# Designing a minibinder against a phage protein from Acinetobacter baumannii

The target was a phage protein from Acinetobacter baumannii, and the sequence used may represent just one of its domains. Its binding site comprised a helix, a β-strand and the loop following that strand. The binder was a 63-residue miniprotein.

Target sequence: MNLLPLAKLLQTKQVGITGQTIFVNMIPISAPKGVLLRNDLPGTEIDYELPGYFKTGFVVIVRDTSFDLAEQRMQRVSEVLTLNDTTVGDFHFNYCRPKTRPNAYPMSAGNLIELAAEYSVCGYEIKGE

Starting binder: GLNFNPKEFDKVRLERDKEDGFLFAELYDDGIPEPTYVFITEEQWEEIQEMIDSGEVELYQPN

Structure prediction before any mutation:
């Protein structure tokens, strides 16, 4: 699914701290802190009867220098991205919500902490005509 | 300052969303068709643009 509307919502709600950024698709190795939104590995299934409809999952990864800071940021993400019957930009979300509790995600580089949580999402693109 | 090093990527493009005015960078690696997106400040935009102008970072130009 297109994750940019959700990333924009996070940016608008100031989930990032001064000097942190919100990433979609990848988080650079050089970034010491951040929030990443990424689609699940299988991708989004296309419903040929309902184009623009999506019912899928995505992953949020929070990187930070401590477990407590990462948990605090993940909690703020969950507060912003828990949606029910809500329109964001050109998209209507029937729901968006955490599917799993945050789990530690191993970092392959540096002494940084990453937490990952899966989200369930369902909605559709609003047609402009 | 930047929260990441743009030289980590093969090419970069800077965009302003026409609808809401958000500033973001598209970060490209060769062989990967979908870029990484990151929201940036105006100060960060100017800093990345200077790196593009100096040749430290290559501008992505869609064909």
């Amino acid at each position: 699914m297109n994750l940019l509307p959700l990333a924009k919502l996070l940016q608008t709600k100031q989930v990032g701290i001064t000097g942190q950024t919100i990433f979609v698709n990848m988080i650079p190795i050089s970034a010491p802190k951040g929030v990443l939104l990424r689609n699940d590995l299988p991708g989004t299934e296309i419903d040929y009867e309902l184009p623009g409809y999506f019912k899928t999952g995505f992953v949020v990864i929070v990187r930070d220098t401590s477990f407590d800071l990462a948990e605090q940021r993940m909690q703020r993400v969950s507060e912003v991205l828990t949606l029910n019957d809500t329109t964001v930009g050109d998209f209507h979300f029937n729901y968006c919500r955490p599917k799993t509790r945050p789990n530690a995600y191993p970092m392959s580089a540096g002494n940084l902490i990453e937490l990952a949580a899966e989200y369930s999402v369902c909605g559709y693109e609003i047609k402009g005509e | 300052g930047l929260n990441f090093n743009p030289k980590e990527f093969d090419k970069v493009r800077l965009e302003r969303d026409k609808e809401d005015g958000f500033l973001f960078a598209e970060l490209y690696d060769d062989g990967i068709p979908e870029p990484t997106y990151v929201f940036i400040t105006e100060e960060q935009w100017e800093e990345i643009q200077e790196m593009i102008d100096s040749g430290e970072v290559e501008l992505y130009q869609p064909n």

All structures here were computed, and the effect of each mutation was judged from those models rather than measured.

In the starting model, the binder's third strand, Thr36 to Phe39, paired with the target strand running from Thr21 to Val24. The binder's N-terminal loop lay against the target loop around Pro28, while its Asp17, Asp20 and Phe22 faced the target helix near Lys8. Each trial was built on, and compared with, the best design so far, which I'll call the template.

## The N-terminal loop and the paired strand

Trial 1 was F4L, and the variant's predicted grip on the target loosened sharply. The binder's Phe4 had nestled among the target's Phe23, Pro28 and Ala31, whereas leucine reached only Phe23. The binder's Glu8 also lost its contacts with Pro28 and Ile29. A broad aromatic ring probably spanned this hydrophobic patch, and steadied the binder loop, in a way the smaller leucine could not.

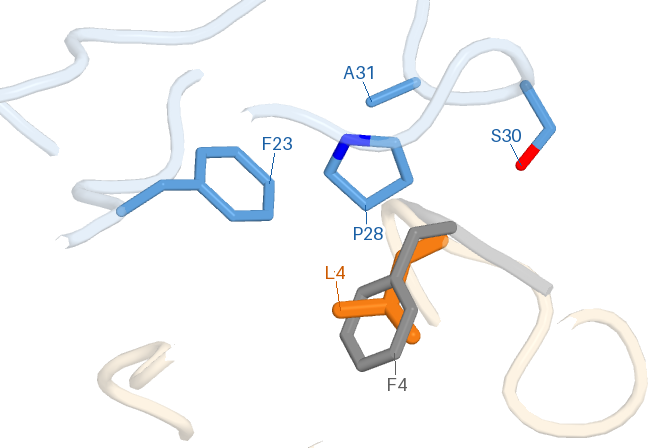
F4L beside the target's Phe23, Pro28, Ser30 and Ala31, with the old side chain in gray, the new one in orange and target residues in blue. Dashes in these pictures mark polar contacts in a single prediction; the text counts only contacts that most of the models share.

In trial 2, T36N, the modelled interaction was greatly weakened. Asparagine still touched the target's Met26, as threonine had, but the binder's Phe4 came away from Phe23 and Ala31, and its Glu8 from Pro28. Threonine is β-branched and suits a strand, while asparagine is more polar and a poorer strand former. The swap may therefore have disturbed how the strand and loop sat together.

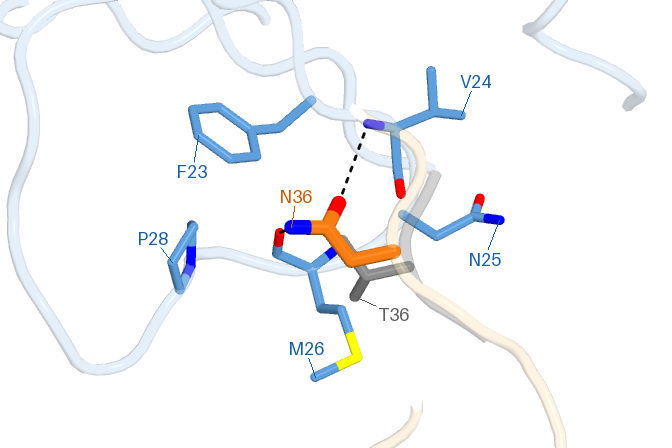
T36N with the target's Phe23, Val24, Asn25, Met26 and Pro28.

Trial 3, F39Y, was predicted to leave the binder less able to bind. Tyrosine kept the phenylalanine's contacts with the target's Ala7, Lys8, Gln11 and Ile22, and added a backbone hydrogen bond with Gln20. The binder also gained a salt bridge from Glu19 to Lys8 and a contact from Phe22 to Thr12, though its Glu8 no longer rested against Pro28 and Ile29. The extra hydroxyl may have fitted poorly between helix and strand, but the contacts gave no clear explanation.

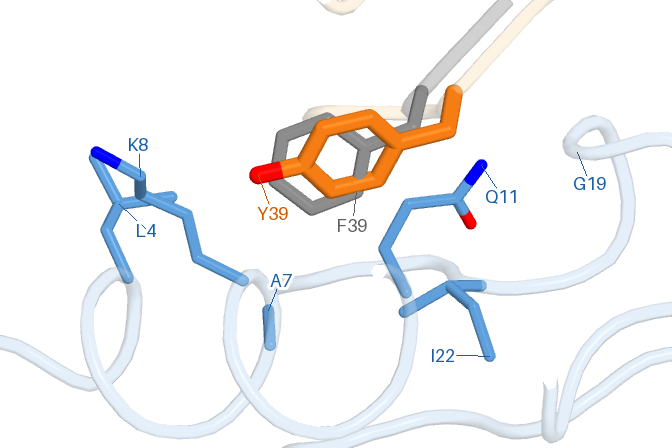
F39Y among the target's Leu4, Ala7, Lys8, Gln11, Gly19 and Ile22.

## The helix face and the loop contacts

Trial 4 combined F22Y and V38W, and the computed grip became much looser. The binder's Tyr22 stayed against the target's Lys8 and Gln11 and added a hydrogen bond to Thr12. Where its Val38 had touched Thr21 and Phe23, tryptophan kept Phe23 and hydrogen-bonded to the Gln20 backbone. Elsewhere, the binder's Phe4 met Ser30 and its Thr41 met Gln20, but hydrogen bonds from Asn3 to Thr21 and from Asn5 to Ser30 disappeared. The bulky indole might have displaced the N-terminal loop, although neither mutation was tested alone.

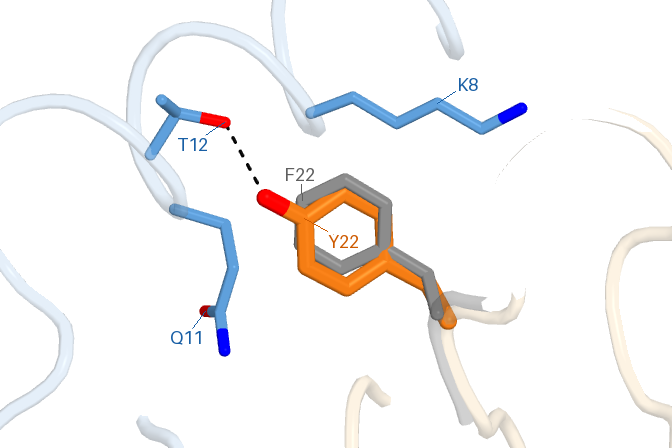
F22Y facing the target's Lys8, Gln11 and Thr12.

In trial 5, E8V with D20E, the predicted interaction was weakened. The binder's Glu8 had lain against the target's Pro28 and Ile29, hydrogen-bonding to the backbone of Ile29 and Ser30 and to the Ser30 side chain. Valine made no lasting contact. At binder position 20, the longer glutamate lost aspartate's salt bridge with Lys8 and merely grazed Thr12, so keeping the charge did not keep the pairing. Either loss could have mattered.

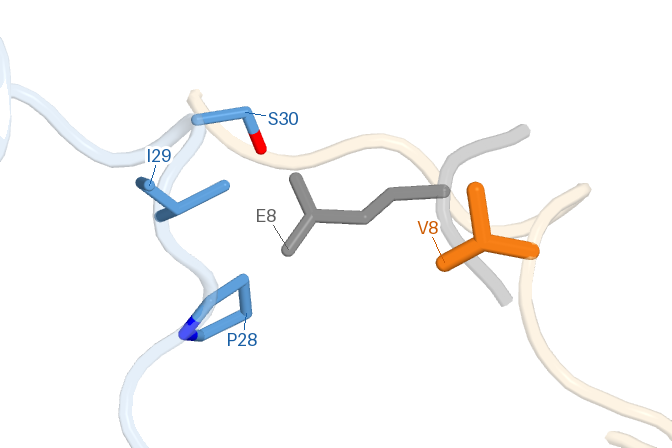
E8V next to the target's Pro28, Ile29 and Ser30.

Trial 6, E8A alone, was expected to leave the binder far less able to bind. Like valine, alanine had no stable contact with the target. The binder's Phe4 also slipped off Pro28 and Ala31, and its Glu34 lost a hydrogen bond to Asn25. A carboxylate is well suited to accepting hydrogen bonds from exposed backbone NH groups, so Glu8 probably fastened the loops together, which neither nonpolar replacement could do.

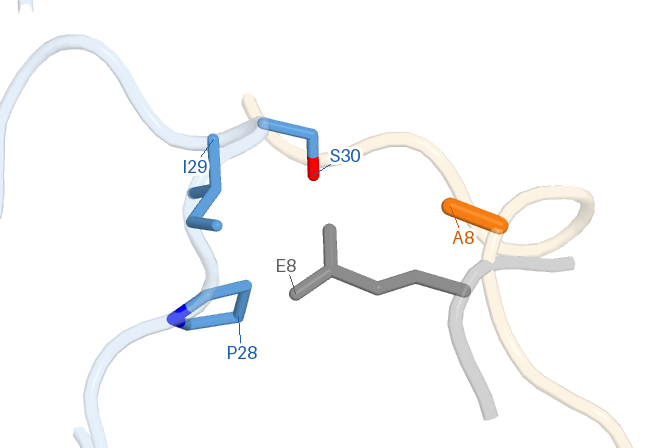
E8A next to the target's Pro28, Ile29 and Ser30.

## The paired strand and the binder's N-terminus

Trial 7 paired P35S with T36V, and the modelled grip loosened. Serine kept the proline's backbone hydrogen bond to the target's Asn25, and valine kept the contact with Met26. The binder's Ile32 now touched Met26 too, while its Phe4 left Ala31. Such small shifts did little to explain the result. Losing proline's rigidity or threonine's hydroxyl could each have contributed.

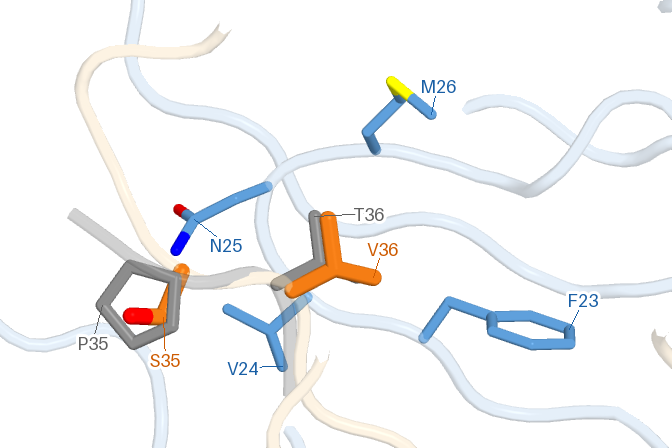
P35S and T36V alongside the target's Phe23, Val24, Asn25 and Met26.

In trial 8, N3I with D20Q, the computed interaction was weakened. The binder's Asn3 had hydrogen-bonded to the target's Thr21 and the Lys33 backbone, whereas isoleucine only brushed that area. The neutral glutamine at binder position 20 could not form a salt bridge and made just glancing contact with Lys8 and Thr12. As in trial 5, the salt bridge was lost alongside another change, so its own worth remained uncertain.

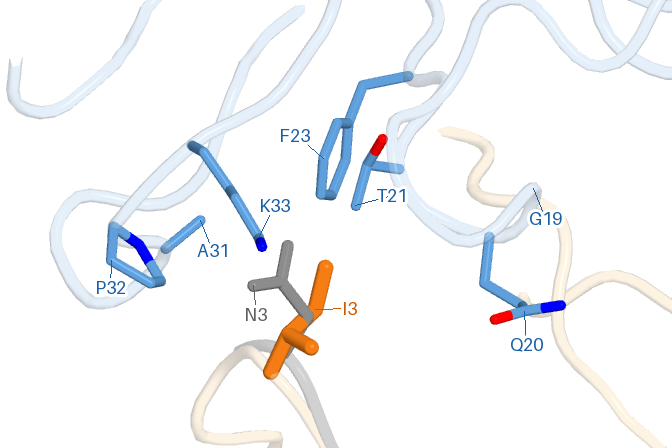
N3I near the target's Gly19 to Thr21, Phe23 and Ala31 to Lys33.

Trial 9, T36Y, was predicted to leave the binder much less able to bind. Threonine had sat against the target's Met26, but the tyrosine variant could not be placed reliably, so there were no new contacts to interpret. A large ring may simply have been too much for this spot.

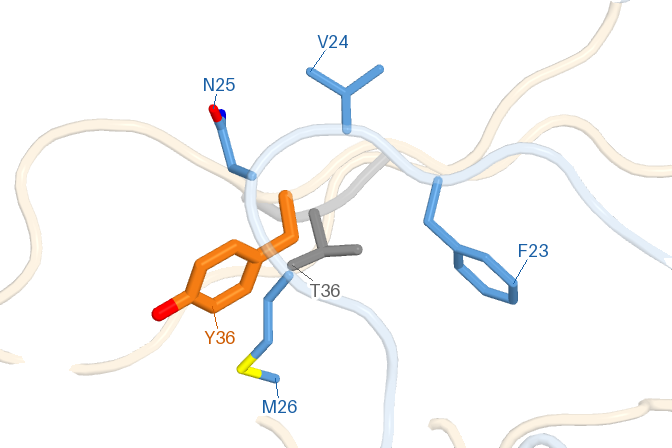
T36Y with the target's Phe23, Val24, Asn25 and Met26.

With Y37R, in trial 10, the predicted grip loosened drastically. The binder's Tyr37 had covered the target's Leu4 and Val24 while pairing with the Val24 backbone. Again, no trustworthy binding arrangement emerged. Arginine could in principle make the same backbone bond, so the likelier problem was a flexible, charged side chain replacing a ring on a hydrophobic patch.

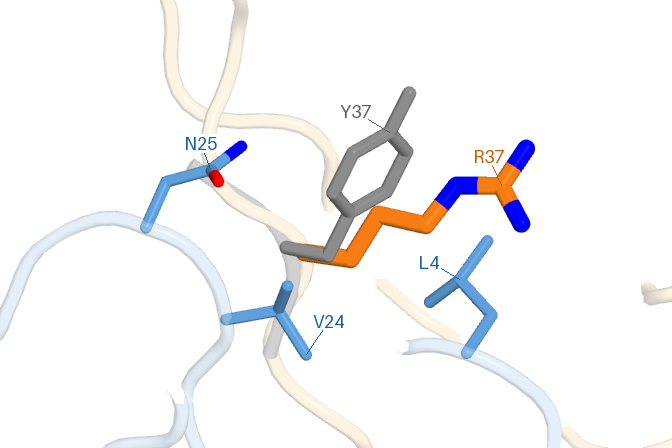
Y37R, laid onto the template's pose, with the target's Leu4, Val24 and Asn25.

In trial 11, N3P, the modelled interaction was greatly strengthened. Proline gave up asparagine's hydrogen bonds to the target's Thr21 and Lys33 and rested against Thr21 instead. The binder's Glu8 lost its packing with Pro28 and Ile29 but kept its hydrogen bonds. The contacts alone did not account for the gain. Proline restricts the backbone, so it may have held the neighbouring Phe4 in a useful position, something isoleucine would not have offered. This variant became the template.

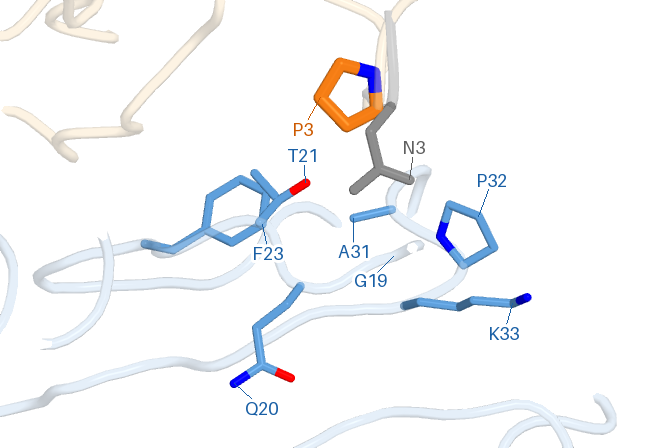
N3P near the target's Gly19 to Thr21, Phe23 and Ala31 to Lys33.

## Around the target's Phe23, Met26 and Pro28

Trial 12 added F24L and V38A, which together were predicted to leave the binder better able to bind. Binder position 24 had no persistent target contact with either side chain, and alanine at 38 touched the target's Phe23 just as valine had. Elsewhere, the binder's Glu8 shifted its packing from Ser30 back to Pro28 and Ile29, and its Phe22 reached Thr12. The smaller side chains may have let the binder settle more comfortably, though the credit could not be divided between them. Both were carried into the template with N3P.

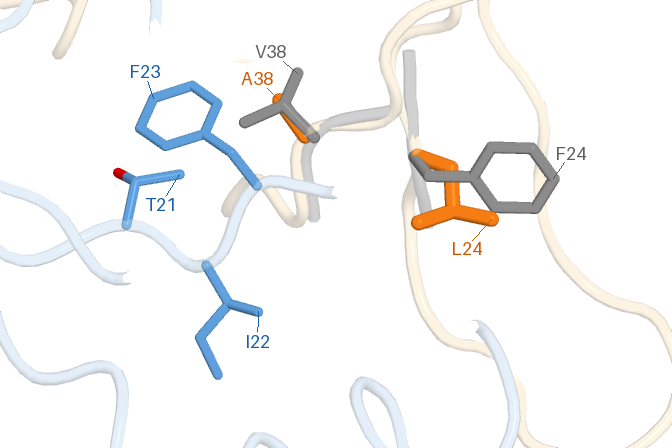
V38A and F24L, shown with the target's Thr21, Ile22 and Phe23.

Trial 13 was F9Q, and the computed grip slackened. In the template, the binder's Phe9 lay against the target's Met26 and Pro28, whereas glutamine only skimmed Pro28. The binder's Phe4 lost Ala31, and its Glu8 lost Pro28 and the hydrogen bond to the Ile29 backbone. Methionine and proline both make good partners for an aromatic ring, and a polar amide was probably a poor substitute.

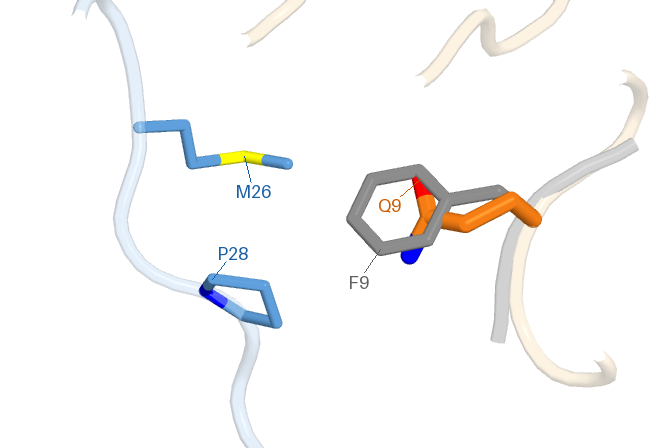
F9Q beside the target's Met26 and Pro28.

In trial 14, T36I with F39Q, the predicted interaction was severely weakened. Isoleucine extended threonine's contact with the target's Met26 to include Pro28. Glutamine kept Ala7, Gln11 and the backbone pairing with Ile22, but lost phenylalanine's packing against Lys8 and Ile22. Although the binder's Leu24 now reached the target's Leu4, its Phe4 and Glu8 suffered the same losses as in trial 13. Glutamine likely left the groove between helix and strand underfilled.

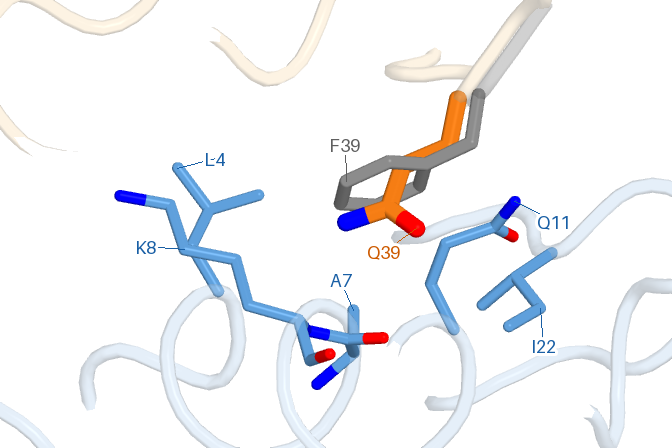
F39Q among the target's Leu4, Ala7, Lys8, Gln11 and Ile22.

Trial 15, F4T with E8V, was expected to leave the binder far less able to bind. It removed both the ring that sat on the target's Phe23, Pro28 and Ala31 and the carboxylate that held Ile29 and Ser30. The variant's position on the target was too uncertain to read. This agreed with trials 1 and 6, where changing either binder position alone had been very costly.

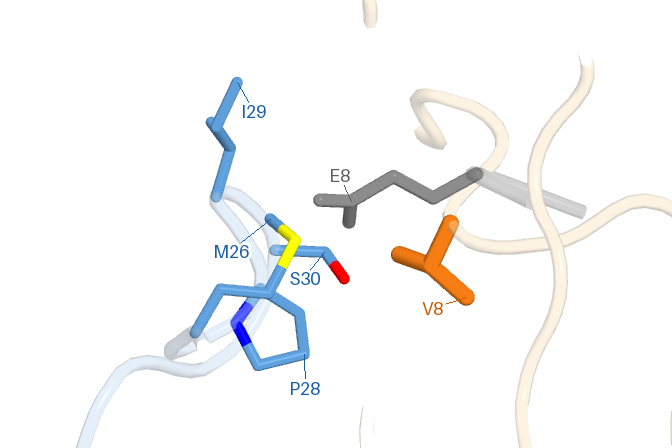
E8V, laid onto the template's pose, with the target's Met26, Pro28, Ile29 and Ser30.

Trial 16 was T36I alone, and the modelled grip loosened. Isoleucine again added the target's Pro28 to threonine's Met26 contact, and the binder's Ile32 also met Met26. However, its Phe4 lost Ala31, and its Glu8 lost Pro28 and the bond to the Ile29 backbone. The larger side chain may have nudged the loops apart. The drop was smaller than in trial 14, suggesting that F39Q had added a cost of its own.

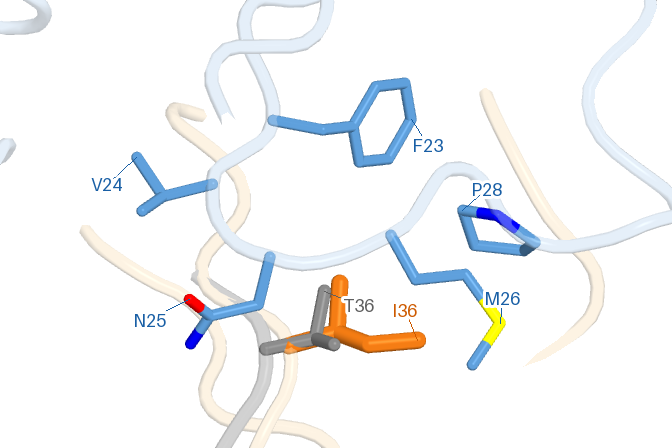
T36I with the target's Phe23, Val24, Asn25, Met26 and Pro28.

## The whole interface

The best design came from trial 12 and carried N3P, F24L and V38A. Its interface was modelled with confidence, and it was predicted to bind much better than the starting design.

Final binder: GLPFNPKEFDKVRLERDKEDGFLLAELYDDGIPEPTYAFITEEQWEEIQEMIDSGEVELYQPN

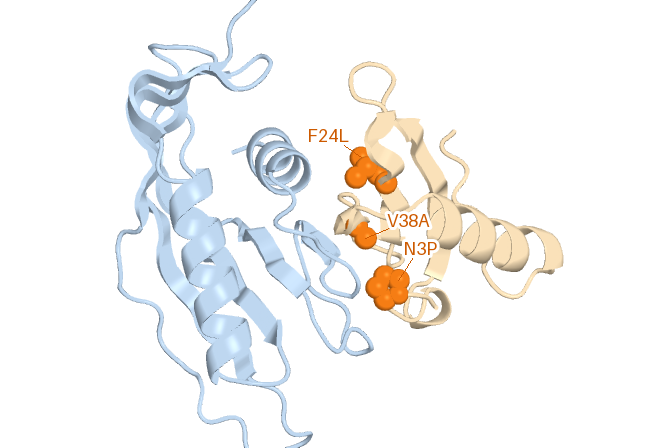
The final complex, with the target in pale blue, the binder in pale orange and the side chains that differ from the start as orange spheres.

The predictions favored a binder strand paired with the target's Ile22 and Val24, carrying Tyr37 over Leu4 and Val24 and Phe39 in the groove beside the helix. Threonine was preferred at binder position 36, where the β-branched replacements were generally less damaging than asparagine or tyrosine. Alanine at 38 together with leucine at 24 was favored. Asp20 seemed worth keeping for its salt bridge with the target's Lys8, though that evidence came only from paired mutations.

Against the target loop and neighbouring strand, the models favored a rigid proline at binder position 3, phenylalanines at 4 and 9, and a glutamate at 8 to hydrogen-bond with Ile29 and Ser30. They argued against replacing the interface rings with smaller or polar side chains, removing that carboxylate, or adding bulk along the paired strand, even when the mutation brought new contacts.